The target was a DNA-entry nuclease from Bacillales.

Target sequence: MDLKGILSSPQVSSTSYDKVIYFQADRYPKTAAHIEYAIDKGKSAICTIDCDGAEENRSQSLKGIPTKKGYDRDEYPMAFCDEGGTDVDIEYVKPADNRGAGSWISHQVNDFPDGTKILIQVK

Starting binder sequence: LPFLSIDEIRRVVRLYWKSLGINDSDDALKDEGMDDEDWRELFEDDAEQGPDVWRAAYEEVERAAR

A model of the two together, with the target as the first chain:
Amino acid sequence: MDLKGILSSPQVSSTSYDKVIYFQADRYPKTAAHIEYAIDKGKSAICTIDCDGAEENRSQSLKGIPTKKGYDRDEYPMAFCDEGGTDVDIEYVKPADNRGAGSWISHQVNDFPDGTKILIQVK
Amino acid sequence: LPFLSIDEIRRVVRLYWKSLGINDSDDALKDEGMDDEDWRELFEDDAEQGPDVWRAAYEEVERAAR
Repeated sequence: MDLKGILSSPQVSSTSYDKVIYFQADRYPKTAAHIEYAIDKGKSAICTIDCDGAEENRSQSLKGIPTKKGYDRDEYPMAFCDEGGTDVDIEYVKPADNRGAGSWISHQVNDFPDGTKILIQVK
Repeated sequence: LPFLSIDEIRRVVRLYWKSLGINDSDDALKDEGMDDEDWRELFEDDAEQGPDVWRAAYEEVERAAR
């Protein structure tokens, strides 16, 4: 029957956003690879900004994940996203790459109010 | 323009992160895994983004370095 209704469901999640961020894979290749991997495995490409929730999200996401000398534990979805927290993908990423990616993304979204829905695309 | 020491570079970058409300995790606060060139590259990358917030952080550190 309802092929039109069925075909709309995957795209509904991808069209439910206010802004798009084009994450720069040539600038932050390690973090970009993590983002692509996590989205490919079914993590949300949408980040709903919730800066107040970030500390709790990080506490939940990193629970039981040991630190690794010389690496950052990268979280996708990110801790400042409502989609972050208990069910994120964690990868050990070189600090220079991961911290640069973090400040770049934060600068891109700095002026957006909490509740803004961001589509993350790796380019 | 005076060259910043590595300590000053780290301070600018961390002030910038603080003003953005990010990088307050245990991982991001440590220097381990970052050599001087990594800090310089991060500094230059942030400067290329060029927001007024970054400039304010830079000027604060430069002023204090006198």

All structures and outcomes described here were predicted by computation, and none was verified by experiment.

## Variant 1: K30D

K30D likely made the binder tighter than the starting design, which served as the first reference. This loop residue hydrogen-bonded to target R99 through its backbone both before and after the mutation. The differences lay elsewhere: binder D31 gained a salt bridge with R99 and binder L20 settled against target H107, while binder D24 lost its salt bridge with target R58. Replacing a positive charge with a negative one may have made the loop a better neighbour for R99. This variant became the reference.

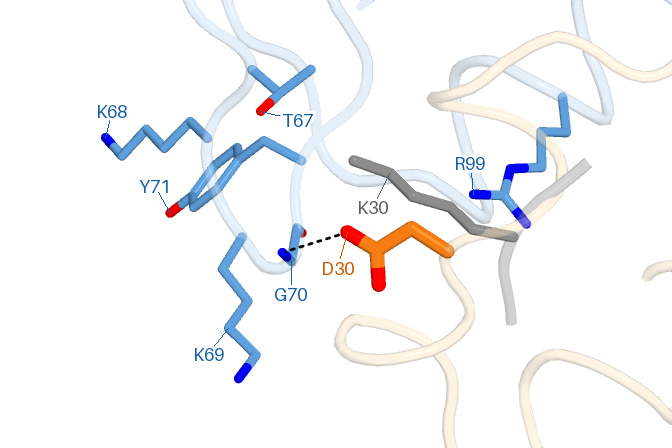
K30D near target T67 to Y71 and R99, with the old side chain in gray, the new one in orange and target residues in blue. Only one of the repeated predictions is pictured each time, with dashes for its possible hydrogen bonds; the discussion ignores those that don't recur across predictions.

## Variant 2: D31A+M34F+D38K+D45A

The D31A+M34F+D38K+D45A variant's predicted affinity decreased sharply, and no reliable bound arrangement emerged. In the reference, binder D31 and D45 had formed salt bridges with target R99 and R27, respectively, while binder M34 and D38 covered the target's P95 and A96 patch. Removing three acidic side chains opposite a basic surface was a plausible cause, although no single mutation could be blamed.

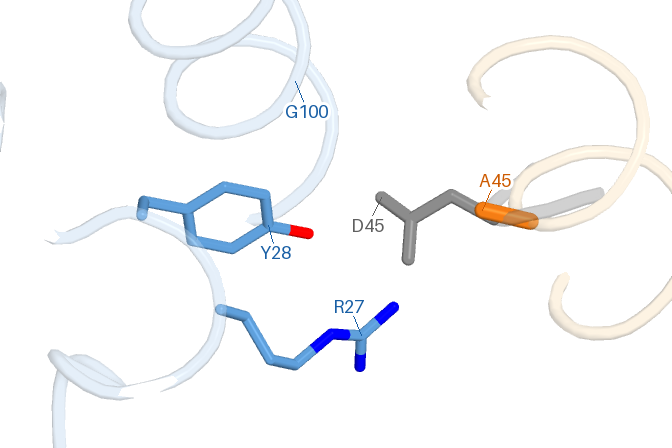
D45A near target R27, Y28 and G100, with the variant overlaid on the reference pose.

## Variant 3: D46Y

With D46Y, the binder was predicted to underperform the reference. In the binder's second helix, D46 had only grazed target S103, whereas tyrosine lay against that serine and hydrogen-bonded to it. Binder Q49 also gained a hydrogen bond to target Y28. These added contacts did not explain the decline, and the reference was kept.

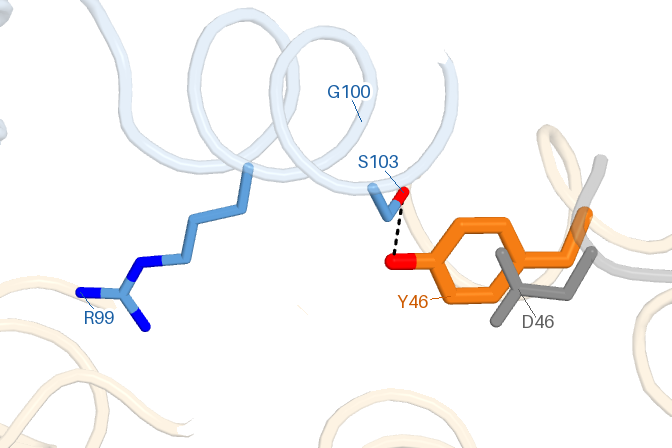
D46Y beside target R99, G100 and S103.

## Variant 4: D45V+D46Y

The next pair was D45V+D46Y, and the resulting binder was modelled as far looser than the reference. It could not be placed on the target with confidence. Valine could supply neither the salt bridge to target R27 nor the hydrogen bond to target Y28 that binder D45 had made. Since D46Y alone had cost less, the additional damage pointed to D45V.

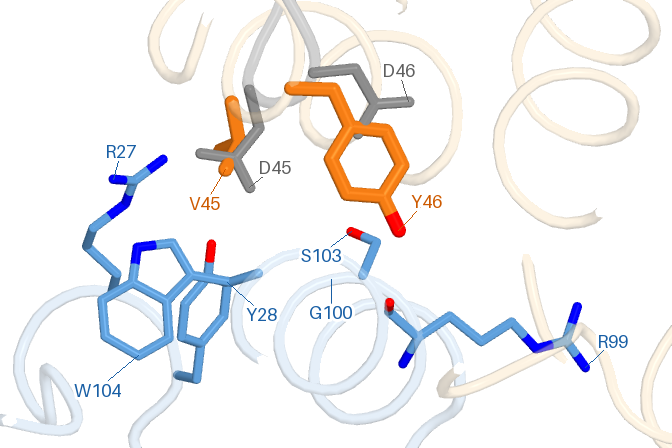
D45V+D46Y overlaid on the reference pose, near target R27, Y28, R99 and S103.

## Variant 5: L20R+D26Q+D46Y+E48R

L20R+D26Q+D46Y+E48R was predicted to stabilize the complex. In the binder's first helix, L20 had rested against target S106, H107 and N110; arginine stayed against H107 and hydrogen-bonded to both S106 and H107. Binder Y46 lay against target R99 and S103 and bonded to the R99 backbone, while binder Y16 gained hydrogen bonds to S103 and H107.

Binder Q26 stayed at the fringe of the interface, and binder R48 brought a positive charge close to target R27. The richer hydrogen bonding along the target helix may have outweighed that repulsion. D46Y, unfavorable alone, was thus at least tolerated in this company. All four mutations entered the reference.

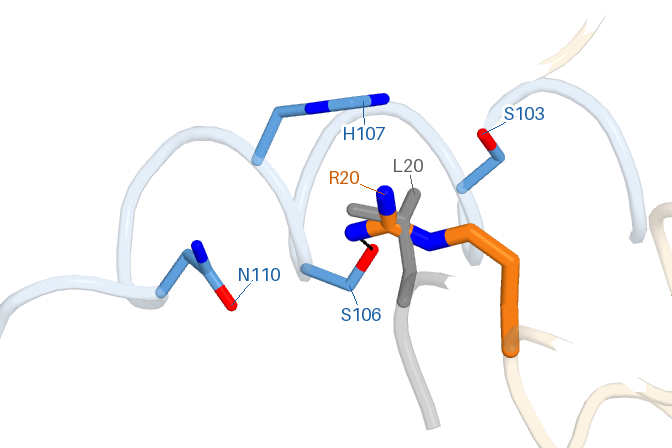
L20R beside target S103, S106, H107 and N110.

## Variant 6: W17E

The W17E variant's computed affinity probably sank below that of the reference. In the binder's first helix, tryptophan had leaned against target R99, which glutamate scarcely reached. A broad aromatic ring offers a good surface for an arginine, and an opposite charge with so little contact apparently could not replace it. W17 was retained.

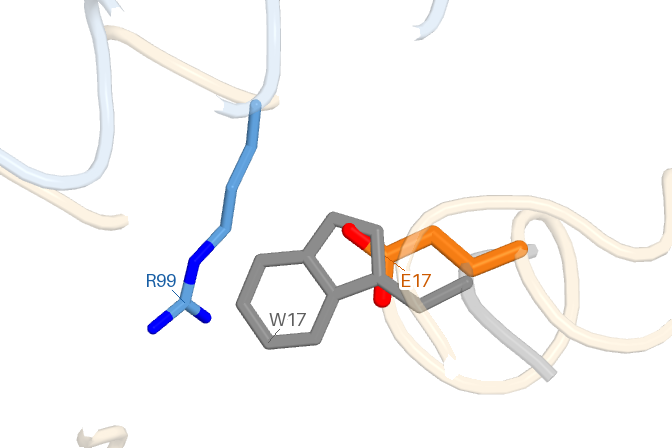
W17E beside target R99.

## Variant 7: D45V+D52E

D45V+D52E likely made the binder much looser than the reference, and the prediction yielded no trustworthy complex. Binder D52, in the third helix, had only brushed target H107, whereas binder D45 had engaged target R27 and Y28 closely. As in variant 4, losing the carboxylate at position 45 was the likelier cause.

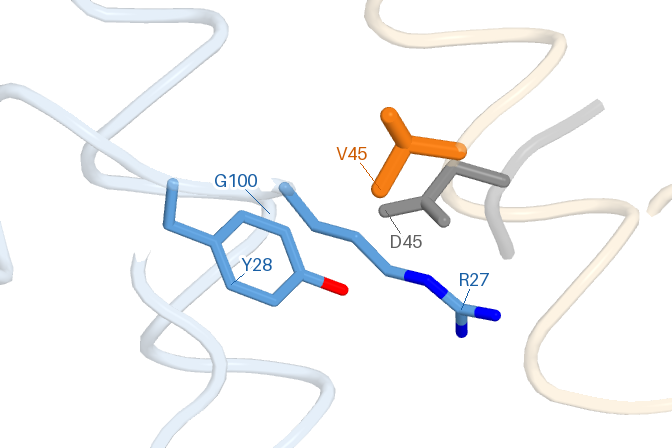
D45V near target R27, Y28 and G100.

## Variant 8: W17E+R20L+N23D+D45P

Predicted affinity fell steeply for W17E+R20L+N23D+D45P, and the binding mode became uncertain. Binder W17 and N23 had both touched target R99, binder R20 had bonded to target S106 and H107, and binder D45 had paired with target R27. Proline may also have distorted the binder's second helix, since it lacks the backbone NH used in helical hydrogen bonds. These effects could not be separated.

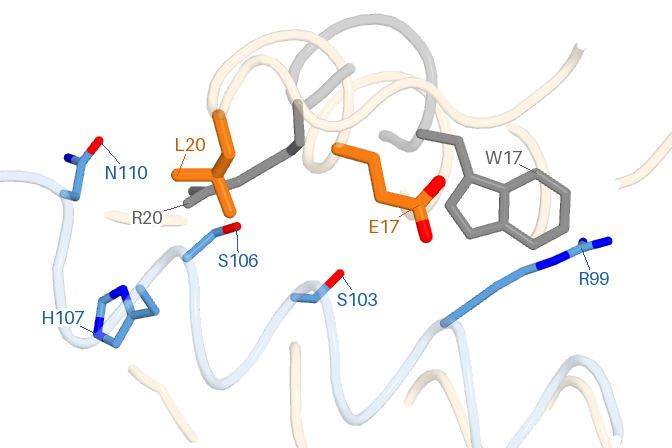
R20L and W17E near target R99, S103, S106, H107 and N110.

## Variant 9: I22M+V61A

The binder carrying I22M+V61A outperformed the reference in the prediction. In the binder's loop, I22 had contacted target S103; the longer, more flexible methionine kept that contact and also reached target R99. Binder R20 lost its hydrogen bond to target H107. Position 61, in the binder's third helix, made no lasting contact with the target as either residue, so I22M seemed the likelier contributor, though it was not tested alone. Both mutations were carried into the reference.

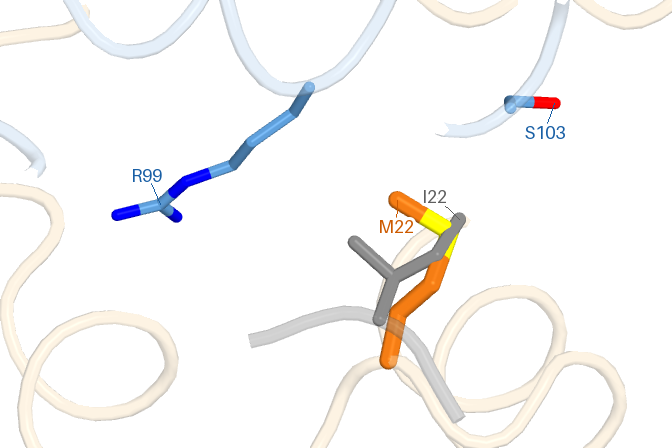
I22M beside target R99 and S103.

## Variant 10: R20L

The reversion R20L came next, and it gave a binder expected to be far looser than the reference. Arginine had hydrogen-bonded to target S106 and rested on target H107, while leucine contacted target S103 instead. Binder Y16 also lost its bond to S103, and binder L42 and Y46 came away from target R99. This single mutation showed that R20 mattered in this background, perhaps because its long, polar side chain helped seat the surrounding interface.

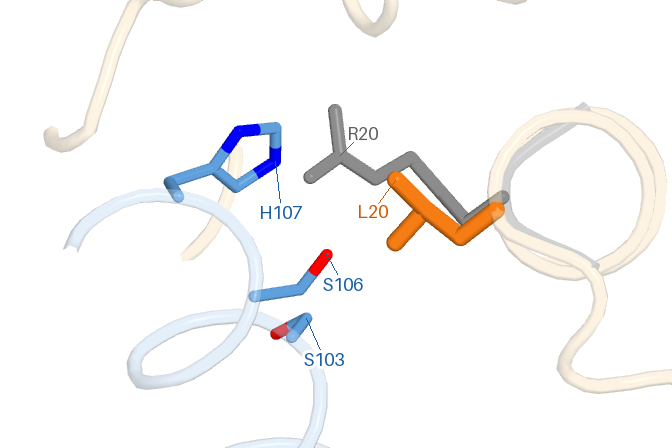
R20L beside target S103, S106 and H107.

## Variant 11: G33Y+Q49I

G33Y+Q49I strongly destabilized the modelled complex. From the binder's second helix, Q49 had hydrogen-bonded to target Y28 and S103 and to the backbone of target G100 and W104. Isoleucine preserved the packing against target S103, W104 and H107 but made none of those bonds.

In the loop, binder Y33 gained contact with target K69 and G70, while binder D30 lost its bonds to target G70 and R99, and binder E32 its salt bridge with K69. Either the missing amide or the replacement of a flexible glycine with a bulky ring could have been responsible.

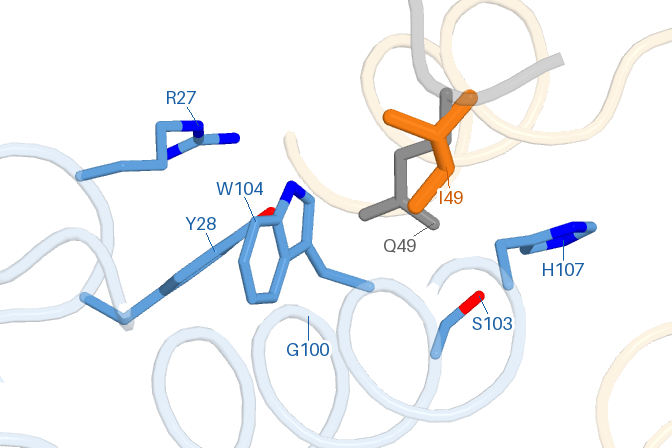
Q49I among target Y28, G100, S103, W104 and H107.

## Variant 12: D27F+Q49E

The D27F+Q49E variant's modelled affinity probably dropped far below that of the reference, with no dependable placement on the target. Binder D27, in the loop, had formed a salt bridge with target R73 and a hydrogen bond to its backbone, and a phenylalanine side chain could do neither. Q49E kept roughly the same shape but removed the amide's ability to donate hydrogen bonds. Both losses may have contributed.

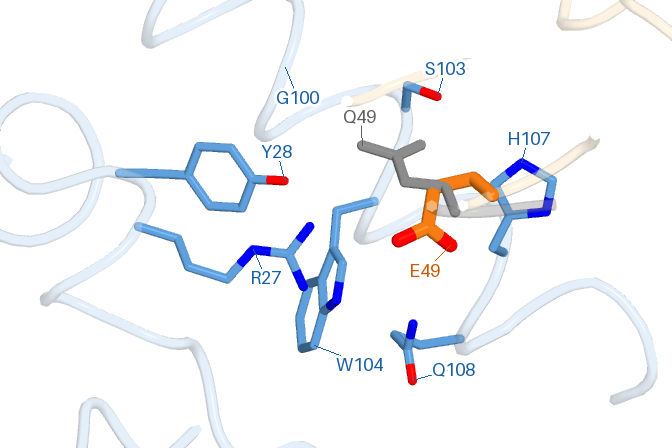
Q49E overlaid on the reference pose, near target Y28, G100, S103, W104 and H107.

## Variant 13: D27Q

D27Q was predicted to leave the binder looser than the reference. Glutamine kept the binder's backbone hydrogen bond to target R99 but lost the salt bridge and hydrogen bond with target R73, along with the packing against target D72 and R73. Removing the negative charge next to D72 did not compensate, which suggested that pairing with R73 was worth more than that repulsion cost.

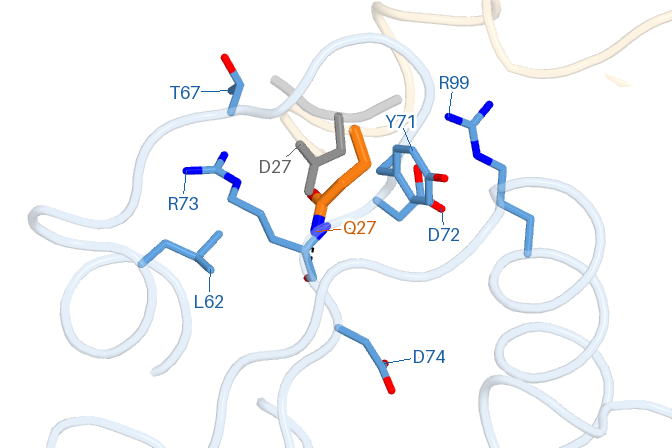
D27Q near target D72, R73 and R99.

## Variant 14: Y16G+E32K

The Y16G+E32K variant's computed affinity decreased greatly, and the binder shifted on the target. Glycine erased binder Y16's hydrogen bonds to target S103 and H107 and may have weakened the first helix. The charge reversal at binder position 32 broke the salt bridge with target K69, leaving a backbone bond to target R99 instead. Binder M22 moved from R99 and S103 to target C51 and V109, consistent with a binder that had lost its hold at two separate points.

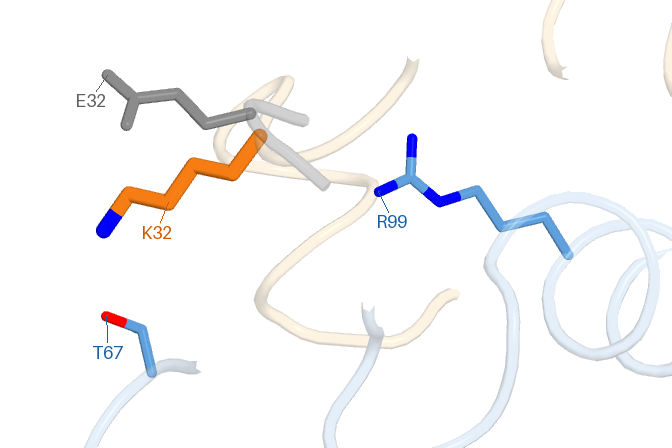
E32K near target T67 and R99, with the reference binder overlaid on the new pose.

## Variant 15: M22D

With M22D, the binder fell far short of the reference in the prediction. Methionine had lain against target R99 and S103, whereas aspartate found no steady contact. Along the same loop, binder D27 lost its backbone bond to R99, and binder D30 its bond to target G70. As with W17E, a large nonpolar side chain appeared to serve better than an acid at this spot beside R99.

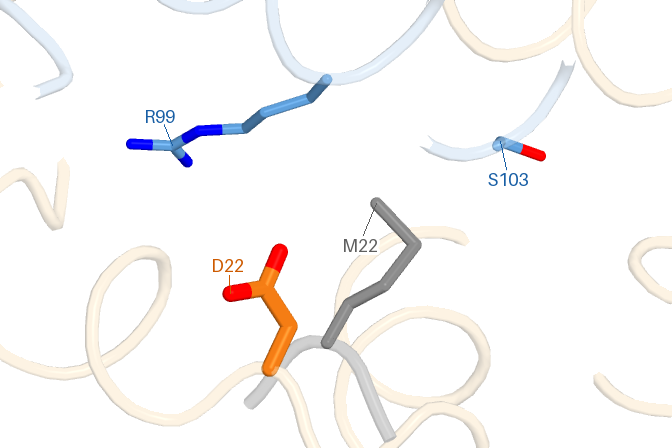
M22D near target R99 and S103.

## Variant 16: Y16W+D27V+D45V+Y46F

Y16W+D27V+D45V+Y46F produced a binder modelled as much looser than the reference, without a convincing bound structure. The valines removed the binder carboxylates that had paired with target R73 and R27. The aromatic swaps removed the hydroxyls of binder Y16, which had bonded to target S103 and H107, and binder Y46, which had bonded to the backbone of target R99. Nonpolar surface was apparently a poor substitute for this set of polar interactions.

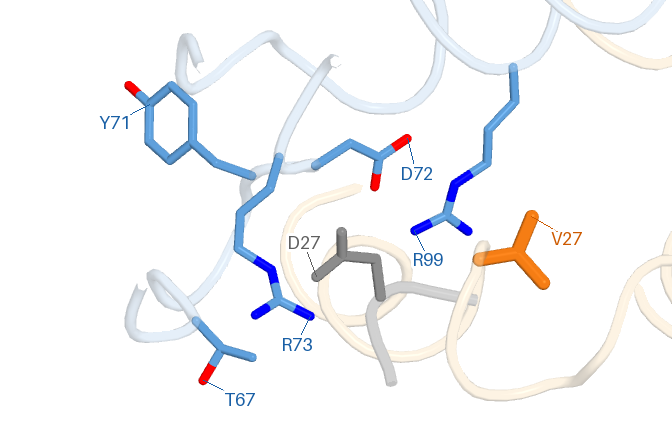
D27V overlaid on the reference pose, near target D72, R73 and R99.

## Variant 17: D45Q+D52E

The predicted outcome of D45Q+D52E was a much less stable complex. Binder Q45 still lay against target Y28 but lost the hydrogen bond to it and the salt bridge with target R27. Binder position 52 only skimmed target H107 before and after. Although D52E could not be excluded, the result suggested that position 45 needed its charge and that polarity alone was not enough.

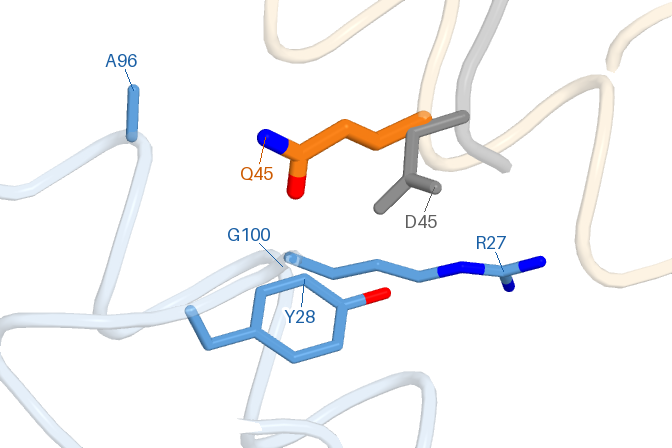
D45Q near target R27, Y28, A96 and G100.

## Variant 18: E32R+L42F+Y46Q+Q49M

The E32R+L42F+Y46Q+Q49M variant's predicted affinity probably sank far below that of the reference, and the binder changed position. Binder position 32 lost its salt bridge with target K69 and placed a positive charge near target R73. Binder M49 lacked the glutamine's hydrogen bonds, and binder Q46 bonded to target Y28 instead of the backbone of target R99. Binder F42 spread across target A96, R99 and G100, but the wider contact evidently did not offset the other changes.

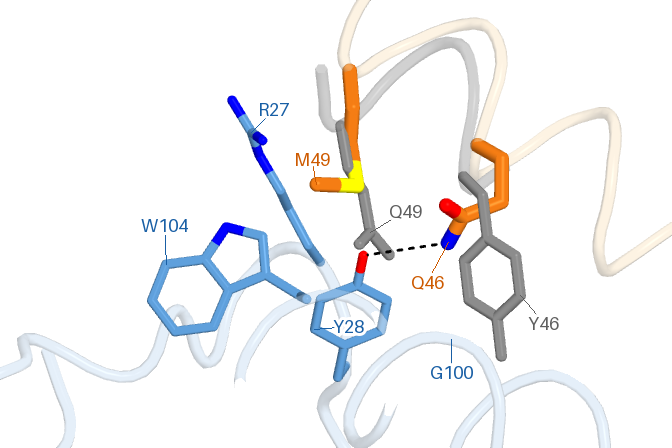
Q49M and Y46Q near target R27, Y28, G100 and W104, with the reference binder overlaid on the new pose.

## What the predictions favored

The best design was variant 9, which carried L20R+I22M+D26Q+K30D+D46Y+E48R+V61A relative to the start. It was predicted to be a far better binder than the starting design, and its interface was modelled with confidence.

Final binder sequence: LPFLSIDEIRRVVRLYWKSRGMNDSQDALDDEGMDDEDWRELFEDYARQGPDVWRAAYEEAERAAR

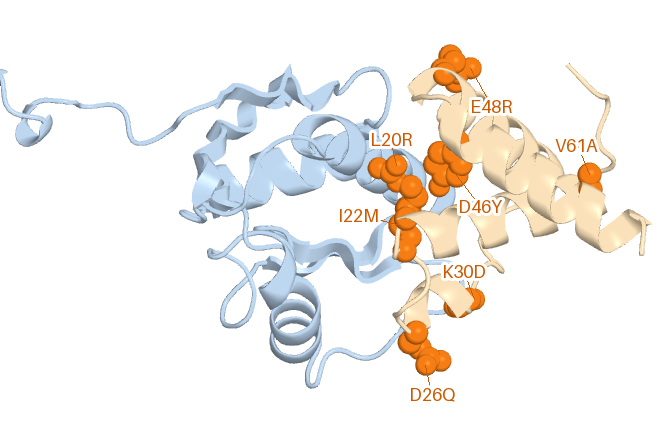
The final complex, with the target in pale blue, the binder in pale orange and the mutated side chains as orange spheres.

The predictions favored acidic binder residues placed opposite the target's basic ones: D45 with target R27, D27 with target R73, and E32 with target K69. Every variant that replaced D45 fared far worse, and even glutamine fell short at binder position 27, while the evidence for E32 was less direct. Aspartate was also preferred to lysine at binder position 30.

Along the target helix from R99 to H107, the favored binder combined packing with hydrogen bonds. Binder W17, M22, L42 and Y46 surrounded R99 with aromatic and aliphatic surface, although tyrosine at position 46 succeeded only as part of a combination. Binder R20, Y16 and Q49 supplied polar groups that reached target S103, S106, H107 and the nearby backbone. Of these three, only R20 was supported by a single mutation.

The changes to avoid were removing or reversing the charges in those salt bridges, putting acids at binder positions 17 or 22, and trading the hydrogen-bonding side chains at binder positions 16, 20 and 49 for nonpolar ones. In these models, extra bulk did not make up for losing well-placed polar interactions.